# Mutating a nanobody against a YozE SAM-like domain

The surface covered by this nanobody was a mostly helical patch of a YozE SAM-like domain-containing protein from Bacillaceae. It offered an exposed phenylalanine, surrounded by tyrosines, leucines, and polar and charged side chains. All structures and outcomes here were computed, so the rankings reflect predictions and not measured affinities.

Target sequence: MTFKQWILQYINEDSPIGDLARDNKVDPKFPDSNSYEELYSYLFSQNASHLCLQSFEKAWQLYKSTATNA

Starting nanobody: QVQLQESGGGLVQAGGSLRLSCTASGRTSSILIMGWFRQAPGKEREFVATVLWKSGSTDYADSVKGRFTISRDNAKNTVYLQMNSLKPEDTAVYYCAALAYDPSSDYYYSKYWGQGTQVTVSS

This is the structural model for those sequences.
Amino acid sequence: MTFKQWILQYINEDSPIGDLARDNKVDPKFPDSNSYEELYSYLFSQNASHLCLQSFEKAWQLYKSTATNA
Amino acid sequence: QVQLQESGGGLVQAGGSLRLSCTASGRTSSILIMGWFRQAPGKEREFVATVLWKSGSTDYADSVKGRFTISRDNAKNTVYLQMNSLKPEDTAVYYCAALAYDPSSDYYYSKYWGQGTQVTVSS
Repeated sequence: MTFKQWILQYINEDSPIGDLARDNKVDPKFPDSNSYEELYSYLFSQNASHLCLQSFEKAWQLYKSTATNA
Repeated sequence: QVQLQESGGGLVQAGGSLRLSCTASGRTSSILIMGWFRQAPGKEREFVATVLWKSGSTDYADSVKGRFTISRDNAKNTVYLQMNSLKPEDTAVYYCAALAYDPSSDYYYSKYWGQGTQVTVSS
């Protein structure tokens, strides 16, 4: 399960992770990838805010700790 | 802290070339990516090109692909943007940007911006 697929479980949360999930769902160019570097590079190219990047880091740590995709 | 200094902007005729430079100073060891954005009057700042600092892997906006080349010199902490076949549509303020990892920050990442350099392409 990729990060893109995994984060969709948070689509209804009123939280920064939920905001990231909703942005992910509506953005067909969001990478369907398990590469941490590809994901942060994409967000940087979209001029993501510090809050967005912070939300990504927190979500990534949670994904890494709970996902079995490795 | 990372400080970014751009140079190389100016006025050029359509079809011409310019080379932009951006030098990073300060705590440069944590830099993950450097790149260029641009902003034309009345428009949002848009992505131009990036280079991953360690691997050297590059990416470009579709509007500049084949005309612009980003490169880096890790020893000088410098990124370059070679702009060829310039068009009036390329007229903008060009900003150097860097992303650095900072796990001690509340944000985990720090974005840094240069002051910008004007590129004007006349017909």

Numbering runs sequentially along each chain, without an antibody scheme. At the start, binder I33, F37, T50, A97, L99 and K111 surrounded target F44, while CDR3 tyrosines reached the helix bearing target Q54 and E57. Each variant was made from, and compared with, the best design so far, called the baseline. Mutated residues always belong to the binder.

## I33V + Y101R

I33 in CDR1 lay against target S41 and F44, while Y101 in CDR3 grazed target Y36 and E57. The variant ranked higher and became the baseline.

V33 kept F44, and R101 had no stable partner. Binder L32 and L52 gained target E37, and L52 also reached S41, although binder Y109 lost its hydrogen bonds. The nanobody may have settled differently, but neither mutation could be credited alone.

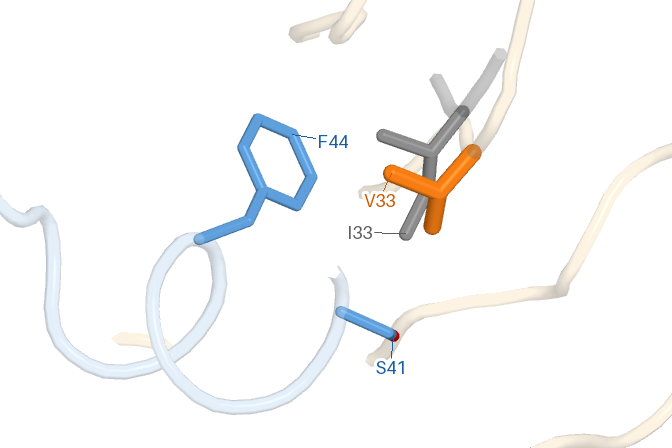
I33V beside target S41 and F44, with the old side chain gray, the new one orange and target residues blue. These views use one predicted model apiece and draw its polar contacts as dashes; the text counts only contacts that most of the models share.

## Y107H + Y108K

In this baseline, Y107 had no lasting contact, and Y108 rested on target E57. The modelled interaction got weaker. H107 only brushed target E57, and K108 target H50 and Q54. Lysine formed no salt bridge with the glutamate, suggesting that a ring served better there than a positive charge.

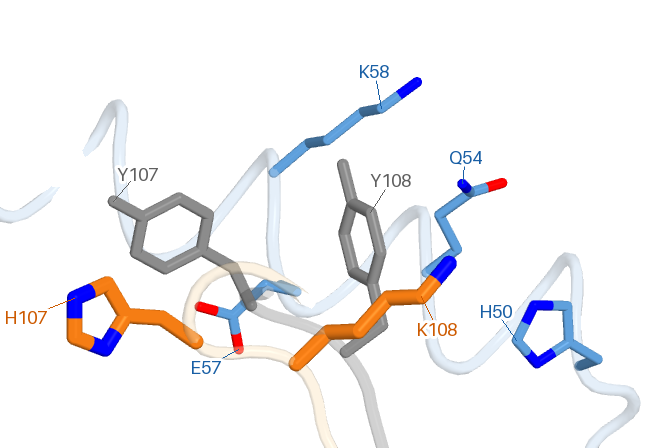
Y107H and Y108K near target H50, Q54, E57 and K58.

## V33Y + S110E

V33 touched target F44, and S110 in CDR3 skimmed target H50. By the model, this variant was far less likely to bind. It could not be placed reliably, so its contacts were unknown. Tyrosine may have been too large for the space beside F44.

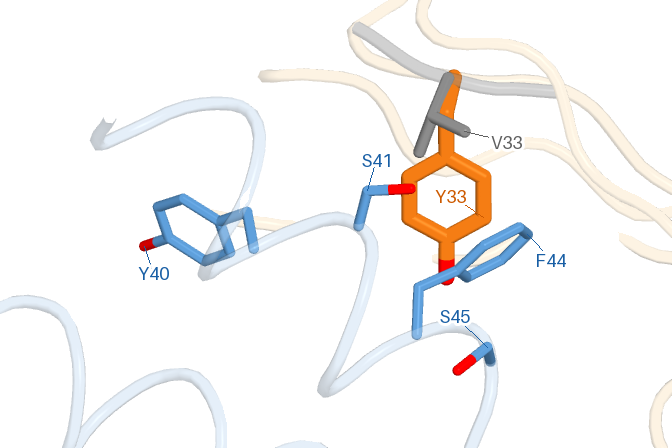
V33Y laid onto the baseline pose, with target Y40, S41, F44 and S45.

## V33T + Y108G

These mutations replaced the valine on target F44 and the tyrosine on target E57. The variant ranked far lower, with no dependable binding geometry. Threonine brought a hydroxyl to a nonpolar contact and glycine removed a whole ring; either could have been costly.

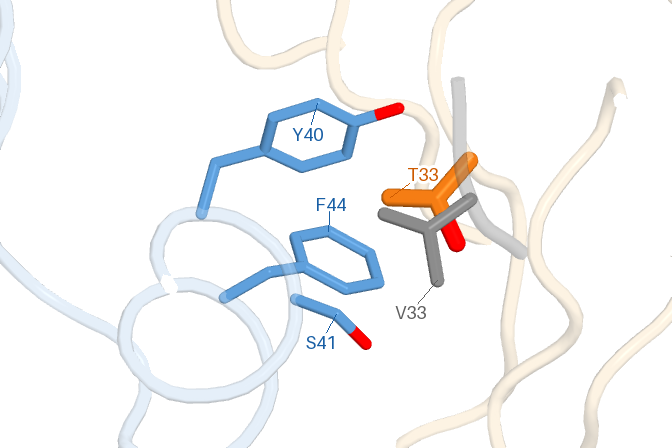
V33T with target Y40, S41 and F44.

## L99M + Y108W

L99 in CDR3 sat against target Y40 and F44, and Y108 against target E57. The variant ranked lower.

M99 added target L53, W108 added target Q54, and binder R101 formed a salt bridge with E57. However, binder L32, Y109 and K111 lost their packing on target E37, Y40 and F44, respectively. Those losses perhaps outweighed the gains.

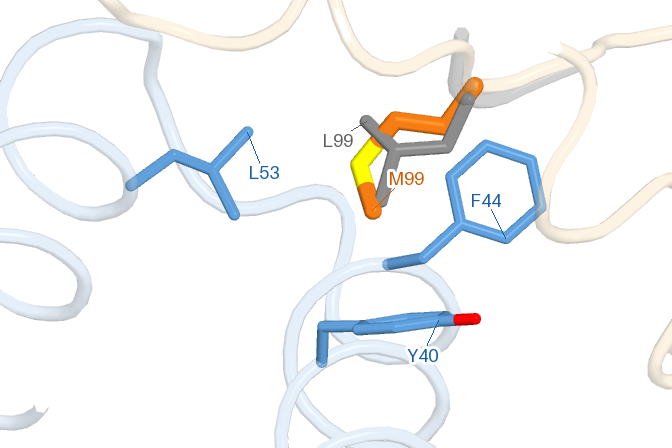
L99M among target Y40, F44 and L53.

## A97V + Y108N

A97, at the base of CDR3, met target F44, while Y108 covered target E57. The modelled interaction became much weaker, and no credible complex emerged. Valine may have crowded F44, or asparagine may have been a poor substitute for the broad ring.

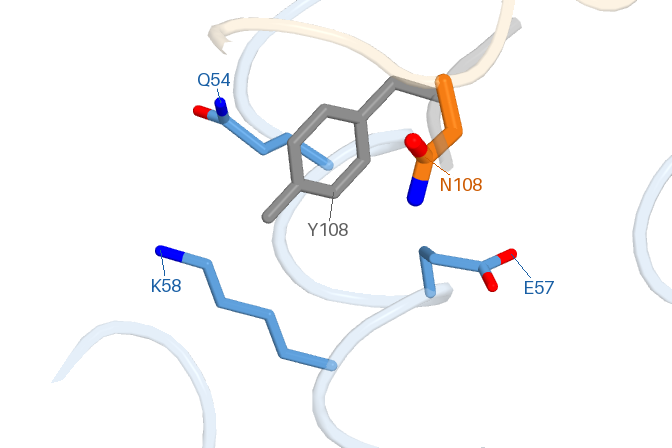
Y108N laid onto the baseline pose, with target Q54, E57 and K58.

## L52F + L99Y

L52 in CDR2 contacted target E37 and S41, and L99 contacted target Y40 and F44. The variant ranked far lower, and its placement was uncertain. Both leucines had become rigid rings, which plausibly needed more room than this helix face allowed.

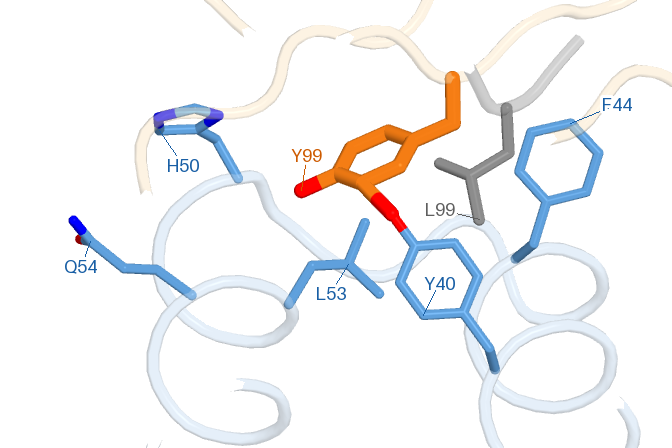
L99Y with target Y40, F44, H50, L53 and Q54.

## Y108W + Y109D

Y108 leaned on target E57, and Y109 on target Y36 and Y40. Binding became less likely, by the model. W108 scarcely reached E57, and D109 left both tyrosines and only grazed target H50. A short, charged side chain probably suited that aromatic patch poorly.

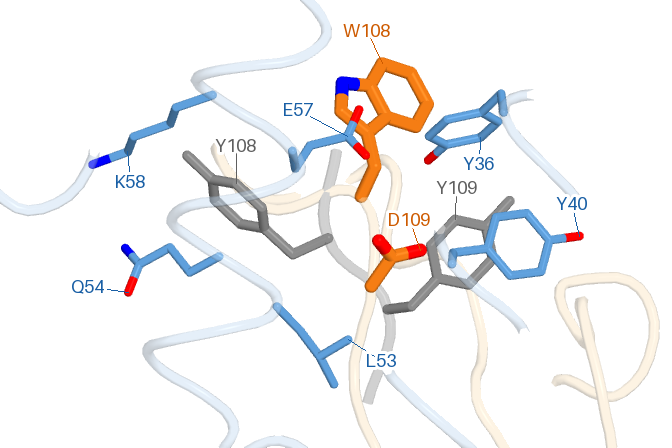
Y108W and Y109D with target Y36, Y40, L53, Q54, E57 and K58.

## L52I + S110T

L52 lay on target E37 and S41, while S110 hardly reached target H50. The modelled interaction got stronger, and both mutations entered the baseline.

I52 kept the leucine's partners and added target E38, whereas T110 stayed marginal. Isoleucine branches nearer the backbone and may have fitted the helix better, though its effect was not isolated.

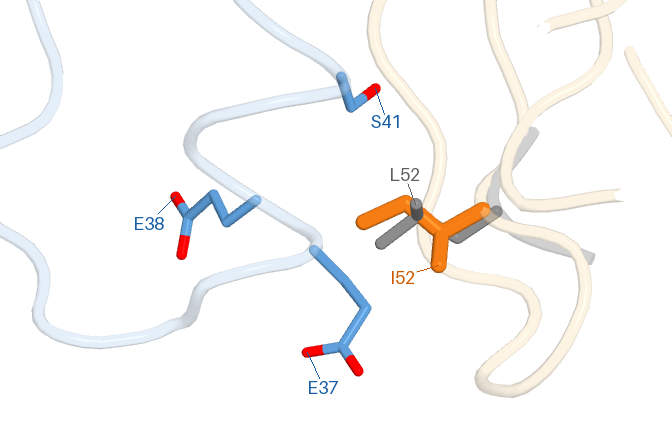
L52I beside target E37, E38 and S41.

## D106S + K111V

The backbone of D106 hydrogen-bonded to target Q54. K111 lay against target F44, H50 and L53, with hydrogen bonds to N47, A48 and H50. The variant ranked about the same, so the baseline stayed.

S106 had no regular partner and V111 kept only F44. Either the lost bonds contributed little, or gains such as a backbone hydrogen bond from binder R45 to target N47 compensated.

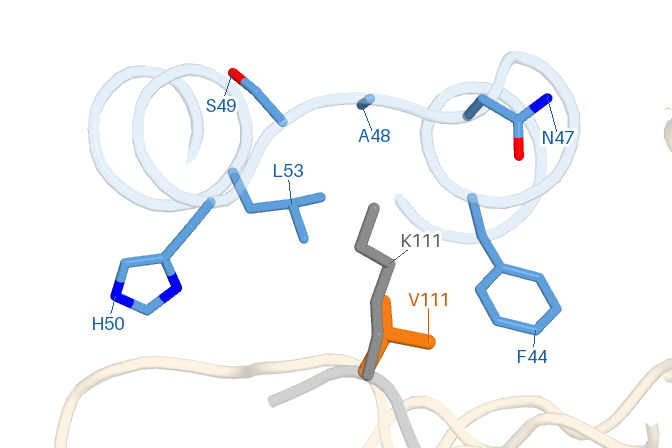
K111V with target F44, N47, A48, S49, H50 and L53.

## Y109F + K111I

Y109 rested on target Y36 and Y40, and K111 made its hydrogen bonds beside target F44. The modelled interaction was essentially unchanged, and the pair was not adopted.

F109 kept both tyrosines, while I111 touched target F44, N47 and L53. Nonpolar packing apparently could stand in for the lysine's polar contacts.

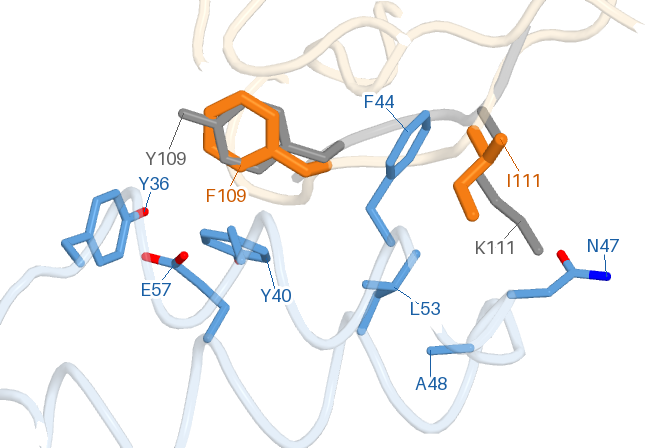
Y109F and K111I with target Y36, Y40, F44, N47 and L53.

## D106G + Y109F

D106 reached target Q54 through its backbone, and Y109 met target Y36 and Y40. By the model, binding was about as likely as before, and the baseline stood. G106 lost the bond while F109 preserved the packing, suggesting that neither that bond nor the tyrosine hydroxyl was essential.

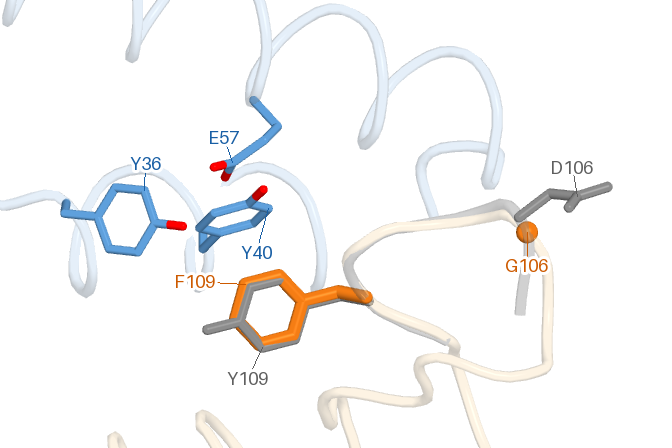
D106G and Y109F with target Y36, Y40 and E57.

## I52F + Y107R

I52 spanned target E37, E38 and S41, and Y107 now lay on target H50, L51 and Q54. The variant ranked far lower and had no trustworthy pose. As in the earlier variant with F52, crowding was plausible, although losing the Y107 ring could also have mattered.

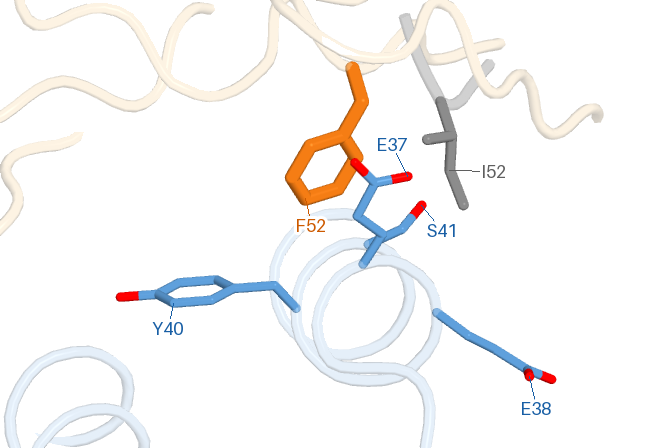
I52F beside target E37, E38, Y40 and S41.

## V33A + T110Y

V33 contacted target S41 and F44, and T110 just brushed target H50. The modelled interaction weakened greatly, leaving no reliable contacts to inspect. Alanine may have left a gap beside F44, or the bulky tyrosine may have disturbed CDR3.

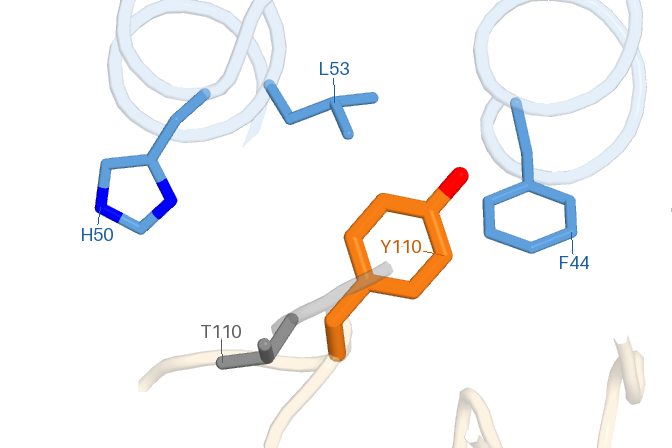
T110Y near target F44, H50 and L53.

## L32F + I52W

L32 in CDR1 touched target E37 and Y40, and I52 touched target E37, E38 and S41. The variant was far less likely to bind, by the model, and its position was unresolved. Two enlarged side chains near E37 probably overfilled the space.

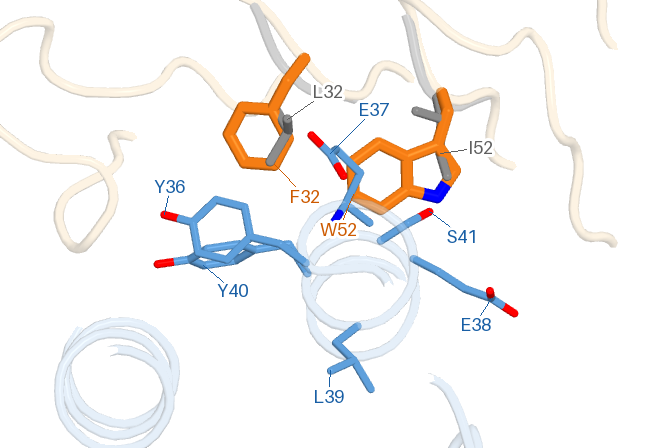
L32F and I52W laid onto the baseline pose, with target Y36 through S41.

## L99T + D106S

L99 covered target Y40 and F44, and the D106 backbone bonded to target Q54. This pair ranked far lower, without a convincing complex. D106S had been tolerated alongside K111V, so the likelier cause was the shorter, more polar threonine facing two aromatic rings.

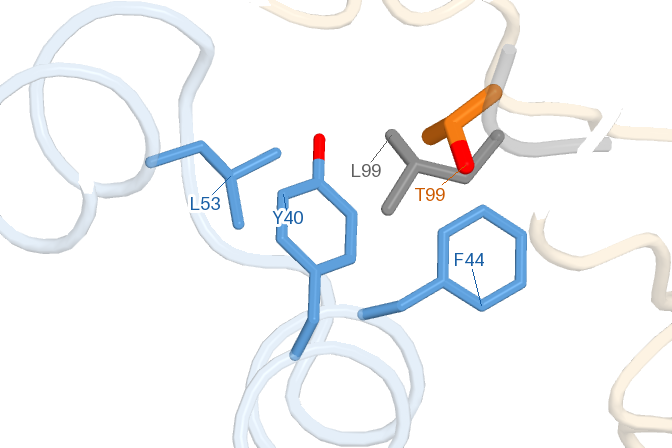
L99T with target Y40, F44 and L53.

## Y107F + Y109F

Y107 sat on target H50, L51 and Q54, and Y109 on target Y36 and Y40. The ranking was about level, and neither mutation was kept. Both rings retained their partners except Q54, so the hydroxyls seemed to add little.

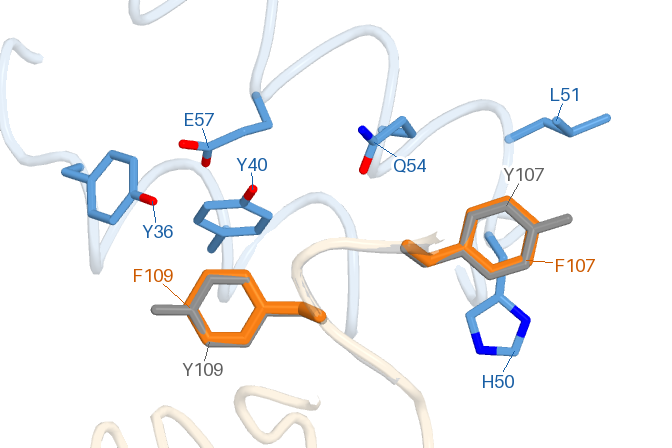
Y107F and Y109F with target Y36, Y40, H50, L51, Q54 and E57.

## L32F + Y108N

L32 lay against target E37 and Y40, and Y108 against target E57. The modelled interaction got much weaker, and no pose was well supported. Each mutation had appeared in another poorly ranked pair, so crowding at 32 and loss of the ring at 108 both remained possible causes.

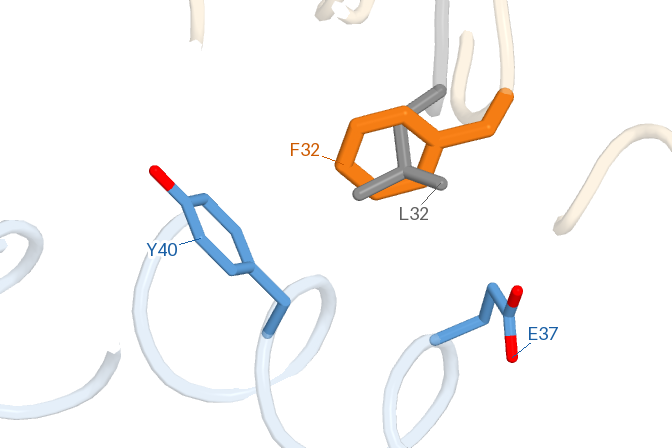
L32F beside target E37 and Y40.

## S55K + K111I

S55 in CDR2 had no persistent contact. K111 touched target F44, H50 and L53 and hydrogen-bonded to N47, A48 and H50. The variant was more likely to bind, by the model, and became the baseline.

I111 settled against target F44, N47 and L53, while K55 only grazed target S35. Binder L99 gained target L53, and binder R101 hydrogen-bonded to target Y36. K111I had been neutral alongside Y109F, which hinted that K55 contributed, perhaps through attraction to acidic target E37 and E38. Its direct contacts did not explain the gain.

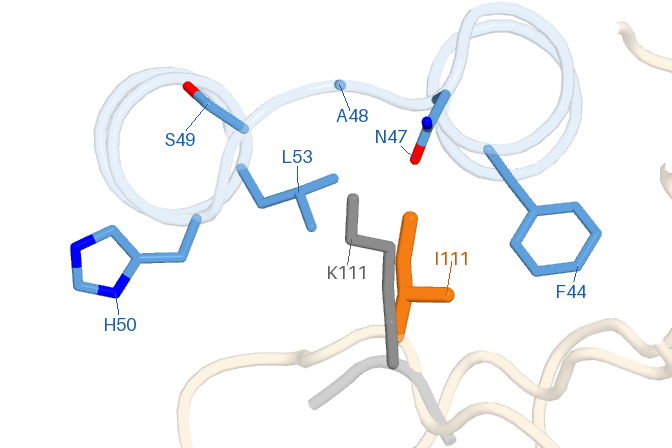
K111I among target F44, N47, A48, S49, H50 and L53.

## The resulting design

The best design carried I33V + L52I + S55K + Y101R + S110T + K111I. It ranked far higher than the start, and its interface was predicted with moderate confidence.

Final nanobody: QVQLQESGGGLVQAGGSLRLSCTASGRTSSILVMGWFRQAPGKEREFVATVIWKKGSTDYADSVKGRFTISRDNAKNTVYLQMNSLKPEDTAVYYCAALARDPSSDYYYTIYWGQGTQVTVSS

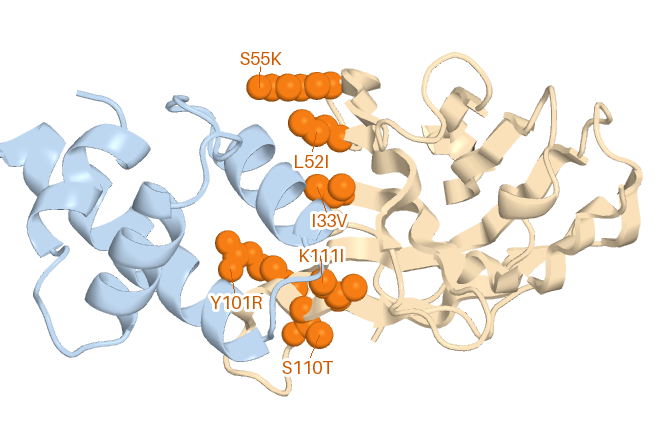
The final complex, with the target pale blue, the binder pale orange and side chains that differ from the start as orange spheres.

## What this target wants from a binder

The predictions favored a close, largely nonpolar fit around target F44, supplied by binder V33, F37, T50, A97, L99 and I111. Binder framework residues F47 and W113 extended it over target S45 and N47. Medium aliphatic side chains at binder 32 and 52 suited the helix near target E37.

In CDR3, the predictions favored tyrosine at 108 against target E57, and either tyrosine or phenylalanine at 109 against target Y36 and Y40. The hydrogen bonds from binder 106 and 111 appeared dispensable.

They disfavored variants with aromatic residues at binder 32, 33, 52 or 99, alanine or threonine at 33, threonine or methionine at 99, aspartate at 109, or any tested replacement of Y108. Because mutations came in pairs, these single-position preferences remained inferences.